An antibody Fv against a DUF6894 protein

A phenylalanine set in a strand, near a helix and several acidic loops, was the most distinctive residue of the site examined here. The target was a DUF6894 domain-containing protein from Methylobacterium, possibly just one domain of it. Every structure and binding verdict below came from computation, and none from experiment.

Target sequence: MPARFHFDLEQGTEAIRDEDGVEVRSLSIAIEQAQLSIDELRETGELADGDGWTLVIRDERGTALHRLSI

Starting Fv: VH: EVQLVESGGGVVQPGGSLRLSCAASGFTLSDYKMHWVRQAPGKGLEWVSVIYASGDFKYYADSVKGRFSISRDDSKNSLYLQMNSLRTEDTALYYCAKLPKKKKKERLRRGRGRDVWGQGTTVTVSS VL: QSVLTQPPSASGTPGQRVTISCSGSSSNKLIRGRNWYQQLPGTAPKLLIYSNDKRPSGVPDRFSGSKSGTSASLAISGLQSEDEADYYCAARLLIFYPVFGGGTKLTVL

Here is the predicted structure of the unmutated complex.
């Protein structure tokens, strides 16, 4: 069943919120797409000077469902 | 050989709808995330929307959320942008684009894969 | 509004070195890489610089990019009349989509 997920970036107490989120068919698809996006950024060097950010996938209630290192 | 061709632009009144199409040739469109980028007359580039290679993973600029819908049809190797509730500020040349990415198989020493842009299709929203 | 700020114009004479700046509006809102696009009059944009300082195949080495902190710079050495174009910096807002700067119109005098 489709659900809306929010892809927040966090580092310590700082956060950049994905306020609108994205409707995706499942959490597993959301995780896969998020990981592919991170991998692309690493391959292109867009994360070359990474700051230890974490991508946090949240549901509409704000519950953290999954975390990916950046 | 690799080409993107936009179509479906036109003149429409505020509140109207248009559907833009983007036909890809020389590559399999569904292997890539695809973008719409627009440029108002005499203005800069504004990113509009993205659709990812798998599933329905999509994002929209704040200026178009709730009004525009991106989609693709893999059997036609085509990308679409459904534009509803059009406003005068949506007047622009609309490009579809495959933005830069280096494929895993193509580890060429000459750099990353090239961006591909179409020629654009013009949308005019005017009374 | 753009989270990436560029001067609206720049100019130089043939042979000169010209730089175009691109400033982020605040730290930690953007993924750190900067791309640059060139748009010749009447044409679609094309990628000029990726990952701050890397050139795609076919881009002359007189085009170079750099980044320091939240600021990036495009430099064009040996300026030529065909370099007259609009130049856009771009970065990722969140990991999923790009954002463009407002663009800089470069005039070759």
């Amino acid at each position: 069943m489709p659900a809306r997920f929010h892809f927040d970036l966090e580092q310590g107490t700082e956060a950049i919120r994905d306020e609108d989120g994205v409707e995706v068919r499942s959490l597993s698809i959301a995780i896969e797409q998020a990981q592919l996006s991170i991998d692309e950024l690493r391959e292109t060097g867009e994360l070359a000077d990474g700051d230890g950010w974490t991508l946090v996938i949240r549901d509409e209630r704000g519950t953290a469902l999954h975390r990916l290192s950046i | 050989e690799v080409q993107l061709v936009e179509s479906g632009g036109g003149v429409v009144q505020p509140g109207g709808s248009l559907r833009l199409s983007c036909a890809a040739s020389g590559f399999t469109l569904s292997d890539y995330k695809m973008h719409w980028v627009r440029q108002a007359p005499g203005k800069g580039l504004e990113w509009v929307s993205v659709i990812y290679a798998s599933g329905d993973f999509k994002y929209y600029a704040d200026s178009v959320k709730g009004r525009f819908s991106i989609s693709r049809d893999d059997s036609k190797n085509s990308l679409y942008l459904q534009m509803n509730s059009l406003r005068t500020e949506d007047t622009a040349l609309y490009y579809c684009a495959k933005l830069p990415k280096k494929k895993k198989k193509e580890r060429l020493r000459r750099g990353r894969g090239r961006d591909v842009w179409g020629q654009g299709t013009t949308v005019t929203v005017s009374s | 509004q753009s989270v990436l700020t560029q001067p609206p114009s720049a100019s130089g004479t043939p042979g000169q070195r010209v730089t175009i700046s691109c400033s982020g509006s605040s730290s930690n809102k953007l993924i750190r890489g900067r791309n640059w696009y060139q748009q010749l009059p009447g044409t679609a944009p094309k990628l000029l610089i990726y990952s701050n300082d890397k050139r795609p195949s076919g881009v002359p080495d007189r085009f170079s990019g750099s980044k320091s902190g939240t600021s990036a710079s495009l430099a064009i050495s040996g300026l030529q009349s065909e370099d007259e174009a609009d130049y856009y910096c771009a970065a990722r807002l969140l990991i999923f989509y790009p954002v463009f700067g407002g663009g800089t119109k470069l005039t070759v005098l």

The prefixes H: and L: mark the binder's heavy and light chains, each numbered sequentially, and residues without a prefix belong to the target. Each trial was built on, and compared with, the best design so far, called the template.

In the starting model, H:F57 and L:F96 both lay against that phenylalanine, F7. CDR-H2 and CDR-L3 also met the helix bearing Q33, S37 and L41, while basic side chains paired with D20, E40, E46 and D51.

Trial 1. In the modelling, L:L94F with L:I95V appeared neutral for binding, and the template stayed. In CDR-L3, the phenylalanine kept the leucine's contact with I16 but lost L9 and D18. The shorter valine held S37 and L41 and exchanged L55 for L9. This largely hydrophobic patch seemed to accept some reshuffling of nonpolar side chains.

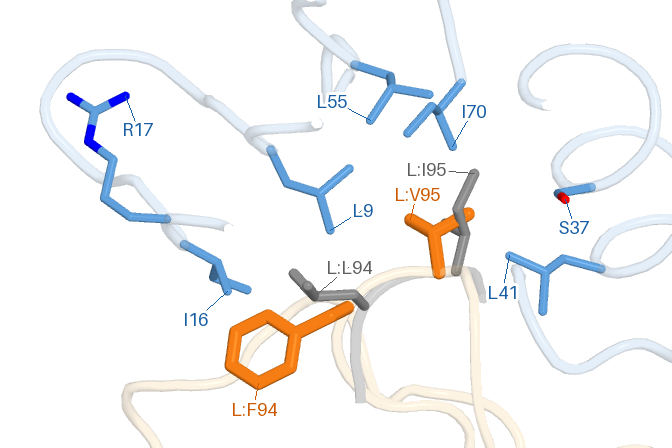
L:I95V and L:L94F near L9, I16, S37 and L41, with old side chains gray, new ones orange and target residues blue. These views use one predicted model apiece and draw its polar contacts as dashes; only those that persist from model to model count as bonds in the text.

Trial 2. Versus the template, the variant with H:G55R, L:R92K and L:I95E was predicted to be a much weaker binder. It could not be placed reliably, so its contacts were unknown. H:G55 had made no stable contact, L:R92 had paired with E40 and E46, and L:I95 had nestled against S37, L41 and L55. Putting a carboxylate among leucines was a plausible cost, though not one tested separately.

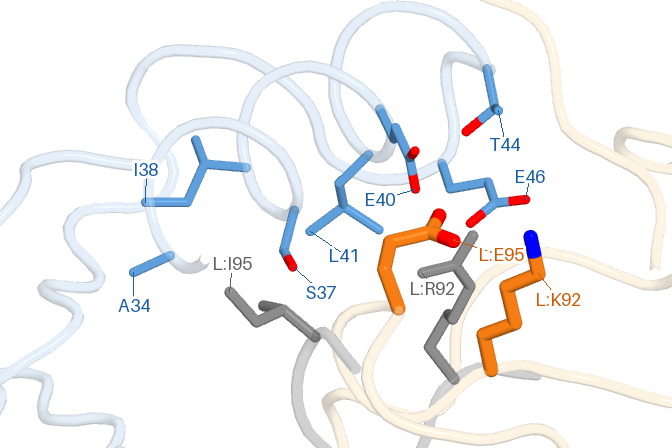
L:I95E and L:R92K with S37, E40, L41 and E46.

Trial 3. Predicted binding after H:Y52L, H:F57E and L:G33Y deteriorated, and no dependable pose emerged. In CDR-H2, H:Y52 had rested on Q33 and hydrogen-bonded to S37, while H:F57 had covered F7, V22, V24 and Q33. L:G33 had only grazed E46. Leucine could not supply that hydrogen bond, and glutamate was a poor chemical match for the nonpolar strand surface, so either may have contributed.

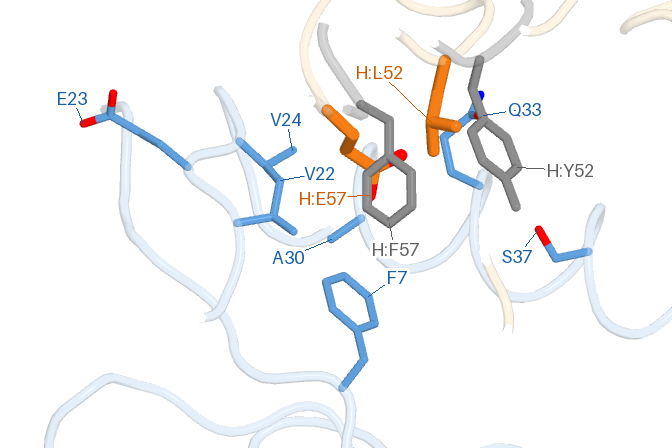
H:F57E and H:Y52L with F7, V22, V24, Q33 and S37.

Trial 4. Together, H:K101V, L:K29I and L:R32L seemed to do nothing for modelled binding and were not kept. Position H:101 in CDR-H3 lost its contact with E40, L:29 lost a faint one with I16, and L:32 gave up its salt bridge to D51. Elsewhere H:K102 paired with E43, H:F57 reached A30 and L:N28 met I16, which may have compensated.

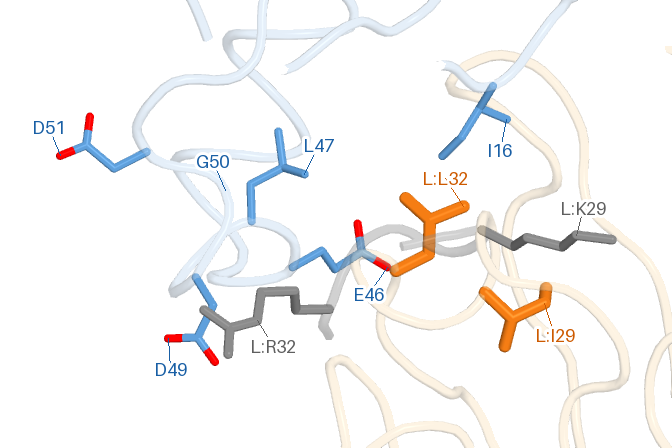
L:R32L and L:K29I with I16, E46, L47 and D51.

Trial 5. In the modelling, H:K58Y with L:F96S appeared to compromise binding, leaving no trustworthy pose. H:K58 had only brushed V22, whereas L:F96 in CDR-L3 had lain against F7 and the helix residues A34 and S37. A small polar serine could hardly fill that space, making it the likelier cause.

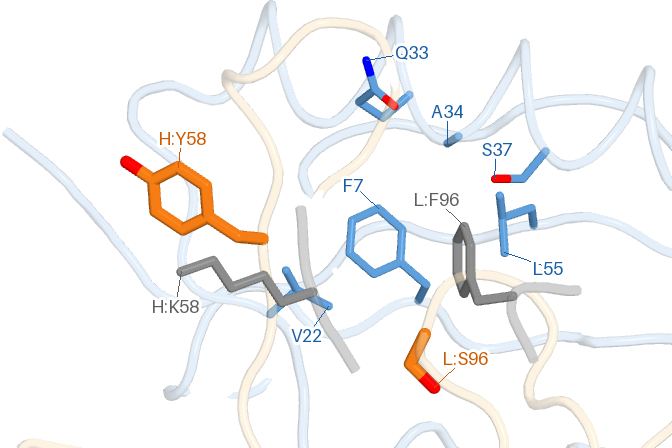
L:F96S and H:K58Y with F7, V22, A34 and S37.

Trial 6. Versus the template, the variant with L:R32G and L:F96Y was probably an equally good binder by prediction, and the template stood. The tyrosine stayed on F7 and hydrogen-bonded to its backbone, although it no longer packed against A34 or S37. The glycine surrendered the D51 salt bridge, L:R92 lost its pairing with E46, and H:D56 gained V24. Retaining a ring at L:96 may have preserved what mattered there.

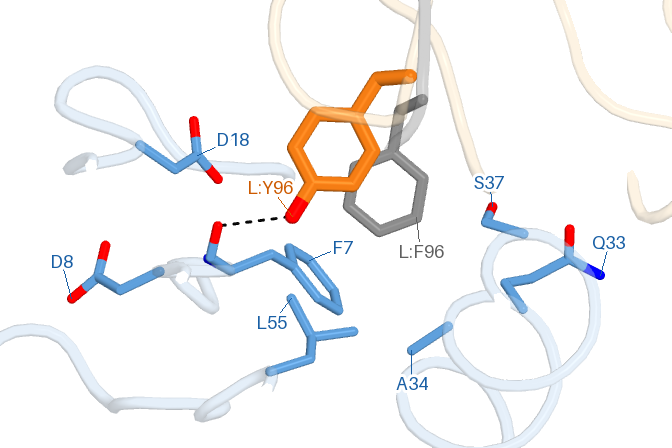
L:F96Y with F7, A34 and S37.

Trial 7. Predicted binding after H:D56Y, H:F57L and L:F96M deteriorated, and the complex could not be modelled with confidence. H:D56 had been only lightly in touch with E23 and R25, but the other substitutions removed both rings that had met F7. Leucine and methionine are still hydrophobic, so flat aromatic shape may have counted beyond hydrophobicity alone.

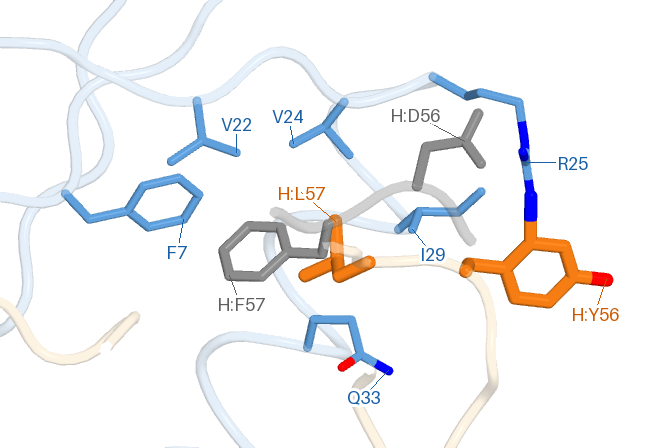
H:F57L and H:D56Y with F7, V22, V24 and R25.

Trial 8. The combination of L:K29R, L:S51R and L:L94Y seemed to leave computed binding where it was, and was set aside. L:R29 skimmed I16 as the lysine had. In CDR-L2, L:R51 leaned on T44 in place of the serine's hydrogen bond to its backbone. L:Y94 kept L9 and I16 and traded D18 for R17, bonding to its backbone. These looked like even exchanges.

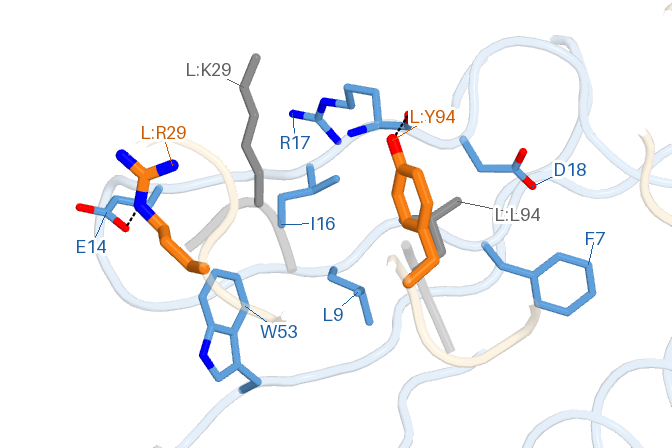
L:L94Y and L:K29R with L9, I16, R17 and D18.

Trial 9. In the modelling, H:K33S with H:G55F appeared neutral, so the template was unchanged. In CDR-H1, the lysine's salt bridge to E40 became a serine hydrogen bond. The new phenylalanine lay on I29, E32 and Q33, where glycine had offered nothing steady, while L:R32 lost its salt bridge to D51. The added packing may simply have offset the lost charge pairs.

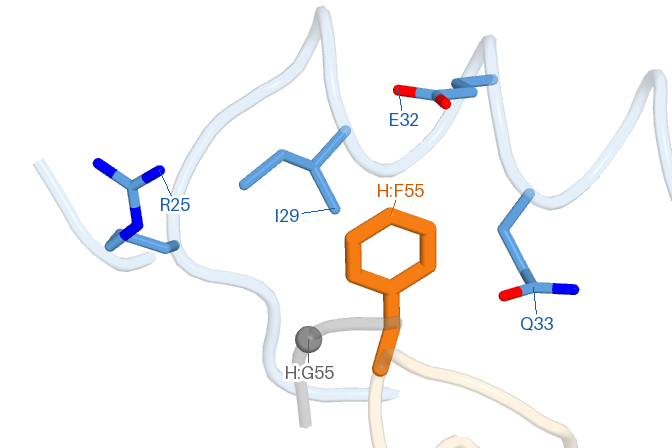
H:G55F with I29, E32 and Q33.

Trial 10. Versus the template, the variant with H:Y52N and L:G33R was predicted to bind about equally well and was not adopted. The asparagine stayed against Q33 and hydrogen-bonded to it instead of S37. In CDR-L1, where glycine had scarcely reached E46, the arginine lay along G45 and E46, bonded to the G45 backbone and paired with D49. Its charge suited this acidic loop, yet the extra contacts brought no net gain.

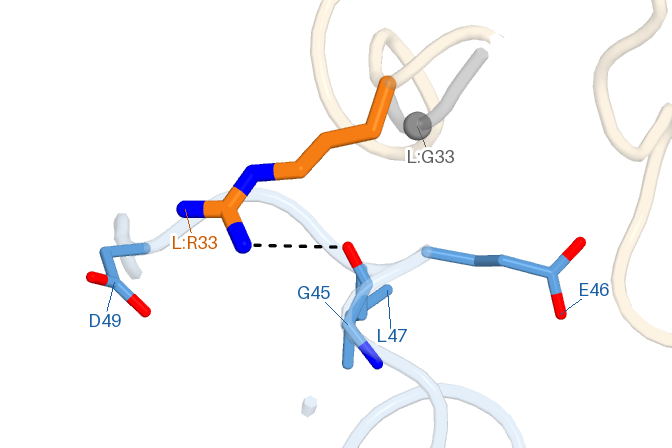
L:G33R with G45, E46 and D49.

Trial 11. Predicted binding after H:K101V and H:R112E improved, and this design became the template. The contacts did not explain why: valine sat against E40 as lysine had, and neither residue at H:112 held a steady contact with the target. Reducing the positive charge of the very basic CDR-H3 may have favored a suitable loop conformation. H:K101V had also been part of neutral trial 4, and neither substitution was tested alone.

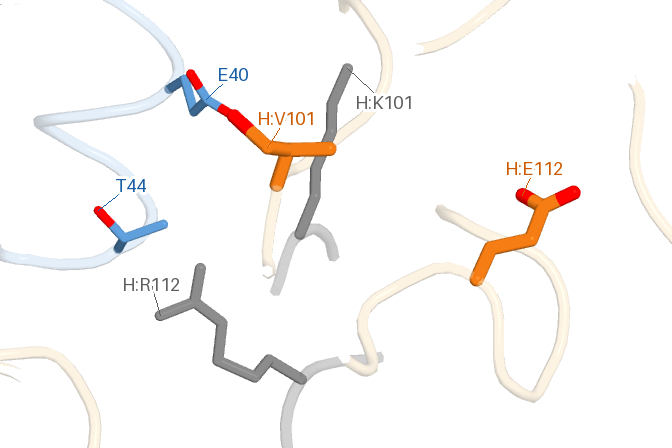
H:K101V and H:R112E with E40 and T44.

Trial 12. The pairing of L:G33L and L:F96L seemed to hurt computed binding badly, and no credible pose was found. In the new template, L:G33 had shared a backbone hydrogen bond with E46, and L:F96 had rested on F7 and S37. Either could have been disturbed, but the result fitted the earlier losses when L:96 lacked a ring.

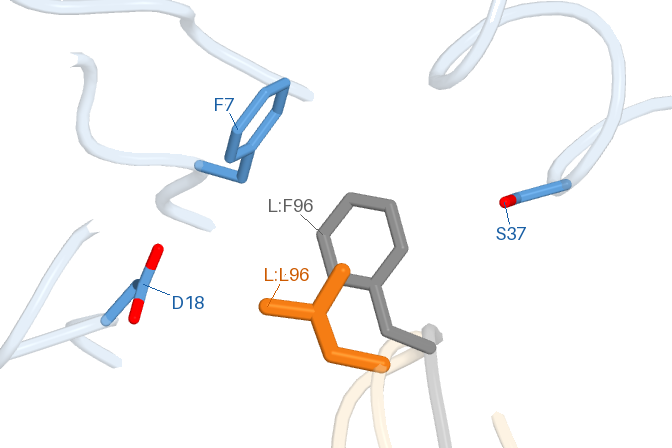
L:F96L with F7, D18 and S37.

Trial 13. In the modelling, L:Y50L with L:F96K appeared to compromise binding. The framework tyrosine had been only marginally in contact with T44, and leucine made no lasting contact. L:K96 left F7 and S37 to pair with D18 and lie on V22. H:Y59 lost its hydrogen bond to D18, and L:I95 shifted from L41 to F7. The new salt bridge apparently did not repay the lost ring and the rearrangement.

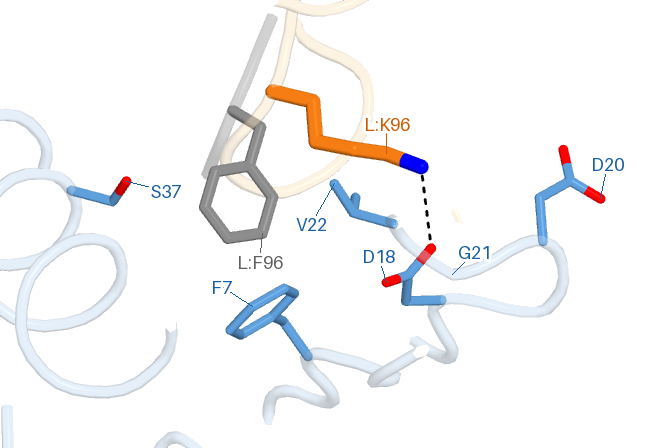
L:F96K with F7, D18, V22 and S37.

Trial 14. Versus the template, the variant with H:K33T, H:A53P and L:G33R was predicted to be a much stronger binder, and it became the template. The threonine gave up the E40 salt bridge. The proline packed on L36, where alanine had only grazed Q33, and its neighbors H:Y52 and H:S54 gained packing on S37 and a backbone hydrogen bond to Q33. L:R33 lay against E46 in place of glycine's backbone bond, and L:N35 hydrogen-bonded to E46 as L:R92 lost its salt bridge there. Proline may have steadied CDR-H2 against the helix, but the credit belonged to all three substitutions together.

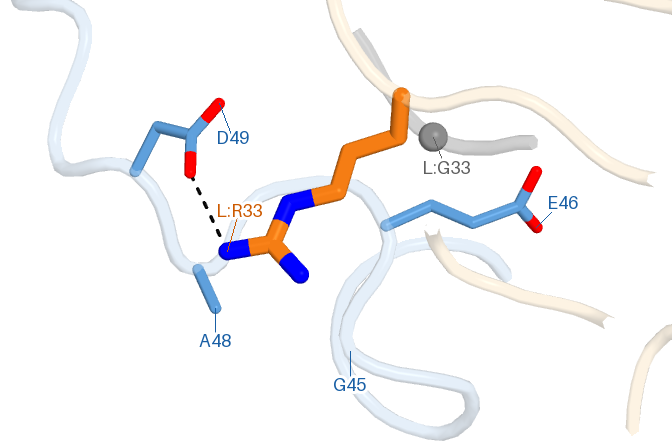
L:G33R with G45, E46 and D49.

Trial 15. Predicted binding after H:F57M and L:R33K deteriorated sharply. Methionine kept F7 and Q33 but no longer covered V22 or V24, while lysine stayed on E46 and added G45. H:Y59 also lost its packing on D18, and hydrogen bonds from L:S51 to G45 and L:I95 to S37 disappeared. Since the lysine preserved both charge and contact, poorer coverage of the strand valines was the likelier explanation.

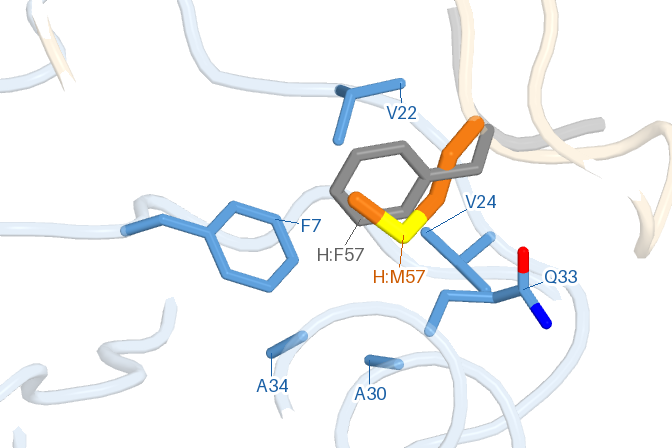
H:F57M with F7, V22, V24 and Q33.

Trial 16. The H:D56G and H:K102R substitutions seemed to hurt modelled binding severely. In this template, H:D56 had packed on V24 and R25 and held R25 through both a salt bridge and a hydrogen bond to its backbone. Glycine lost all of this, and H:Y52 and H:S54 stopped packing on Q33. H:R102 met E43 just as the lysine had, which pointed to the missing aspartate as the probable cause.

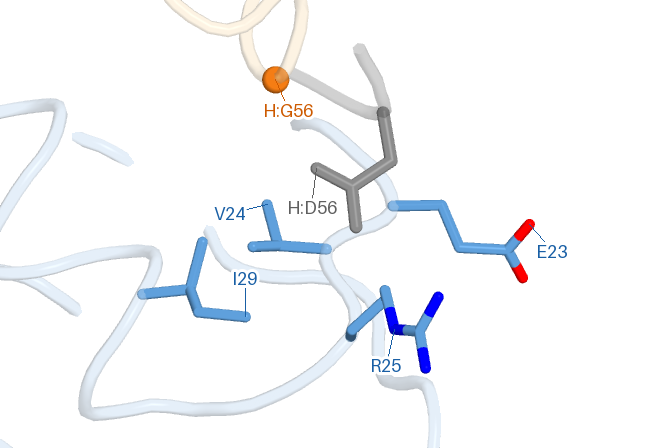
H:D56G with V24 and R25.

Trial 17. In the modelling, H:F57I, L:K29D and L:Y50F appeared to compromise binding greatly. Isoleucine retained V22 and Q33 but lost F7 and V24, while H:Y52 came off Q33 and H:P53 off L36. L:29 lost its slight contact with I16, and L:50 loosened on T44. The branched side chain may have seated CDR-H2 poorly, although an aspartate facing this acidic target could also have cost something.

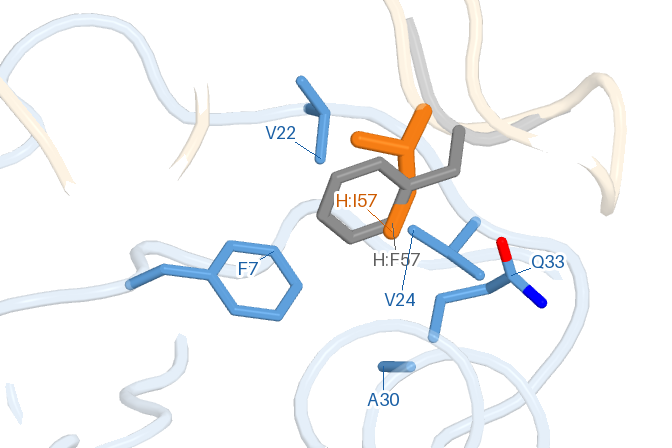
H:F57I with F7, V22, V24 and Q33.

Trial 18. Versus the template, the variant with L:K29L, L:L30I and L:Y50F was predicted to be an equally good binder, and the template remained. Faint contacts of L:29 and L:30 with I16 vanished, as did the packing of L:50 on T44. L:I31 gained W53, and L:R33 and L:S51 made new contacts with E46. The tolerance of L:Y50F here suggested that it had not driven the loss in trial 17.

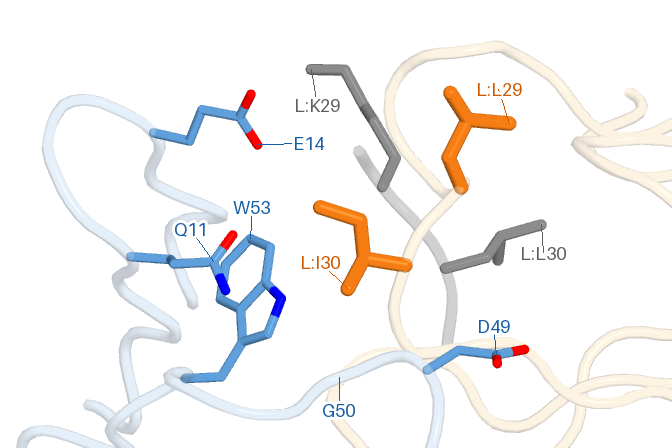
L:L30I and L:K29L with Q11, E14 and W53, with the old binder laid onto the new pose.

The best design overall came from trial 14 and carried H:K33T, H:A53P, H:K101V, H:R112E and L:G33R. It was predicted to bind far better than the start, with a confidently modelled interface.

Final Fv: VH: EVQLVESGGGVVQPGGSLRLSCAASGFTLSDYTMHWVRQAPGKGLEWVSVIYPSGDFKYYADSVKGRFSISRDDSKNSLYLQMNSLRTEDTALYYCAKLPVKKKKERLRRGEGRDVWGQGTTVTVSS VL: QSVLTQPPSASGTPGQRVTISCSGSSSNKLIRRRNWYQQLPGTAPKLLIYSNDKRPSGVPDRFSGSKSGTSASLAISGLQSEDEADYYCAARLLIFYPVFGGGTKLTVL

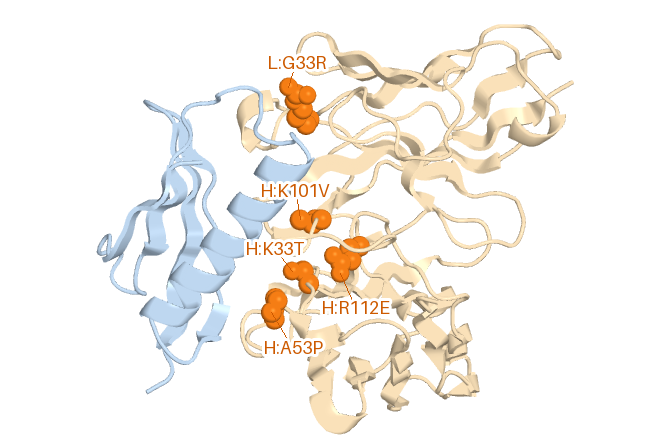
The whole final complex, with the target pale blue, the binder pale orange and side chains that differ from the start as orange spheres.

Above all, the predictions favored aromatic rings around F7: phenylalanine at H:57, also covering V22 and V24, and phenylalanine or tyrosine at L:96. Every variant lacking either ring fared worse, though always alongside other substitutions. They also favored aspartate at H:56 for R25, and a nonpolar residue at L:95 among L9, I38, L41 and I70. The best design seated H:Y52, H:P53 and H:S54 against the helix from Q33 to S37, held D18 with H:Y59 and D20 with H:K65, and met E46 with L:R33 and L:N35.

The target's acidity did not make positive charge a general advantage. Salt bridges from H:K33 and L:R32 appeared dispensable, and a less basic CDR-H3 was preferred. L:29, L:32 and L:94 tolerated varied side chains without predicted gain. The changes the predictions argued against were replacing either ring with an aliphatic, small or charged residue, stripping H:56 to glycine and, less certainly, placing a charge at L:95.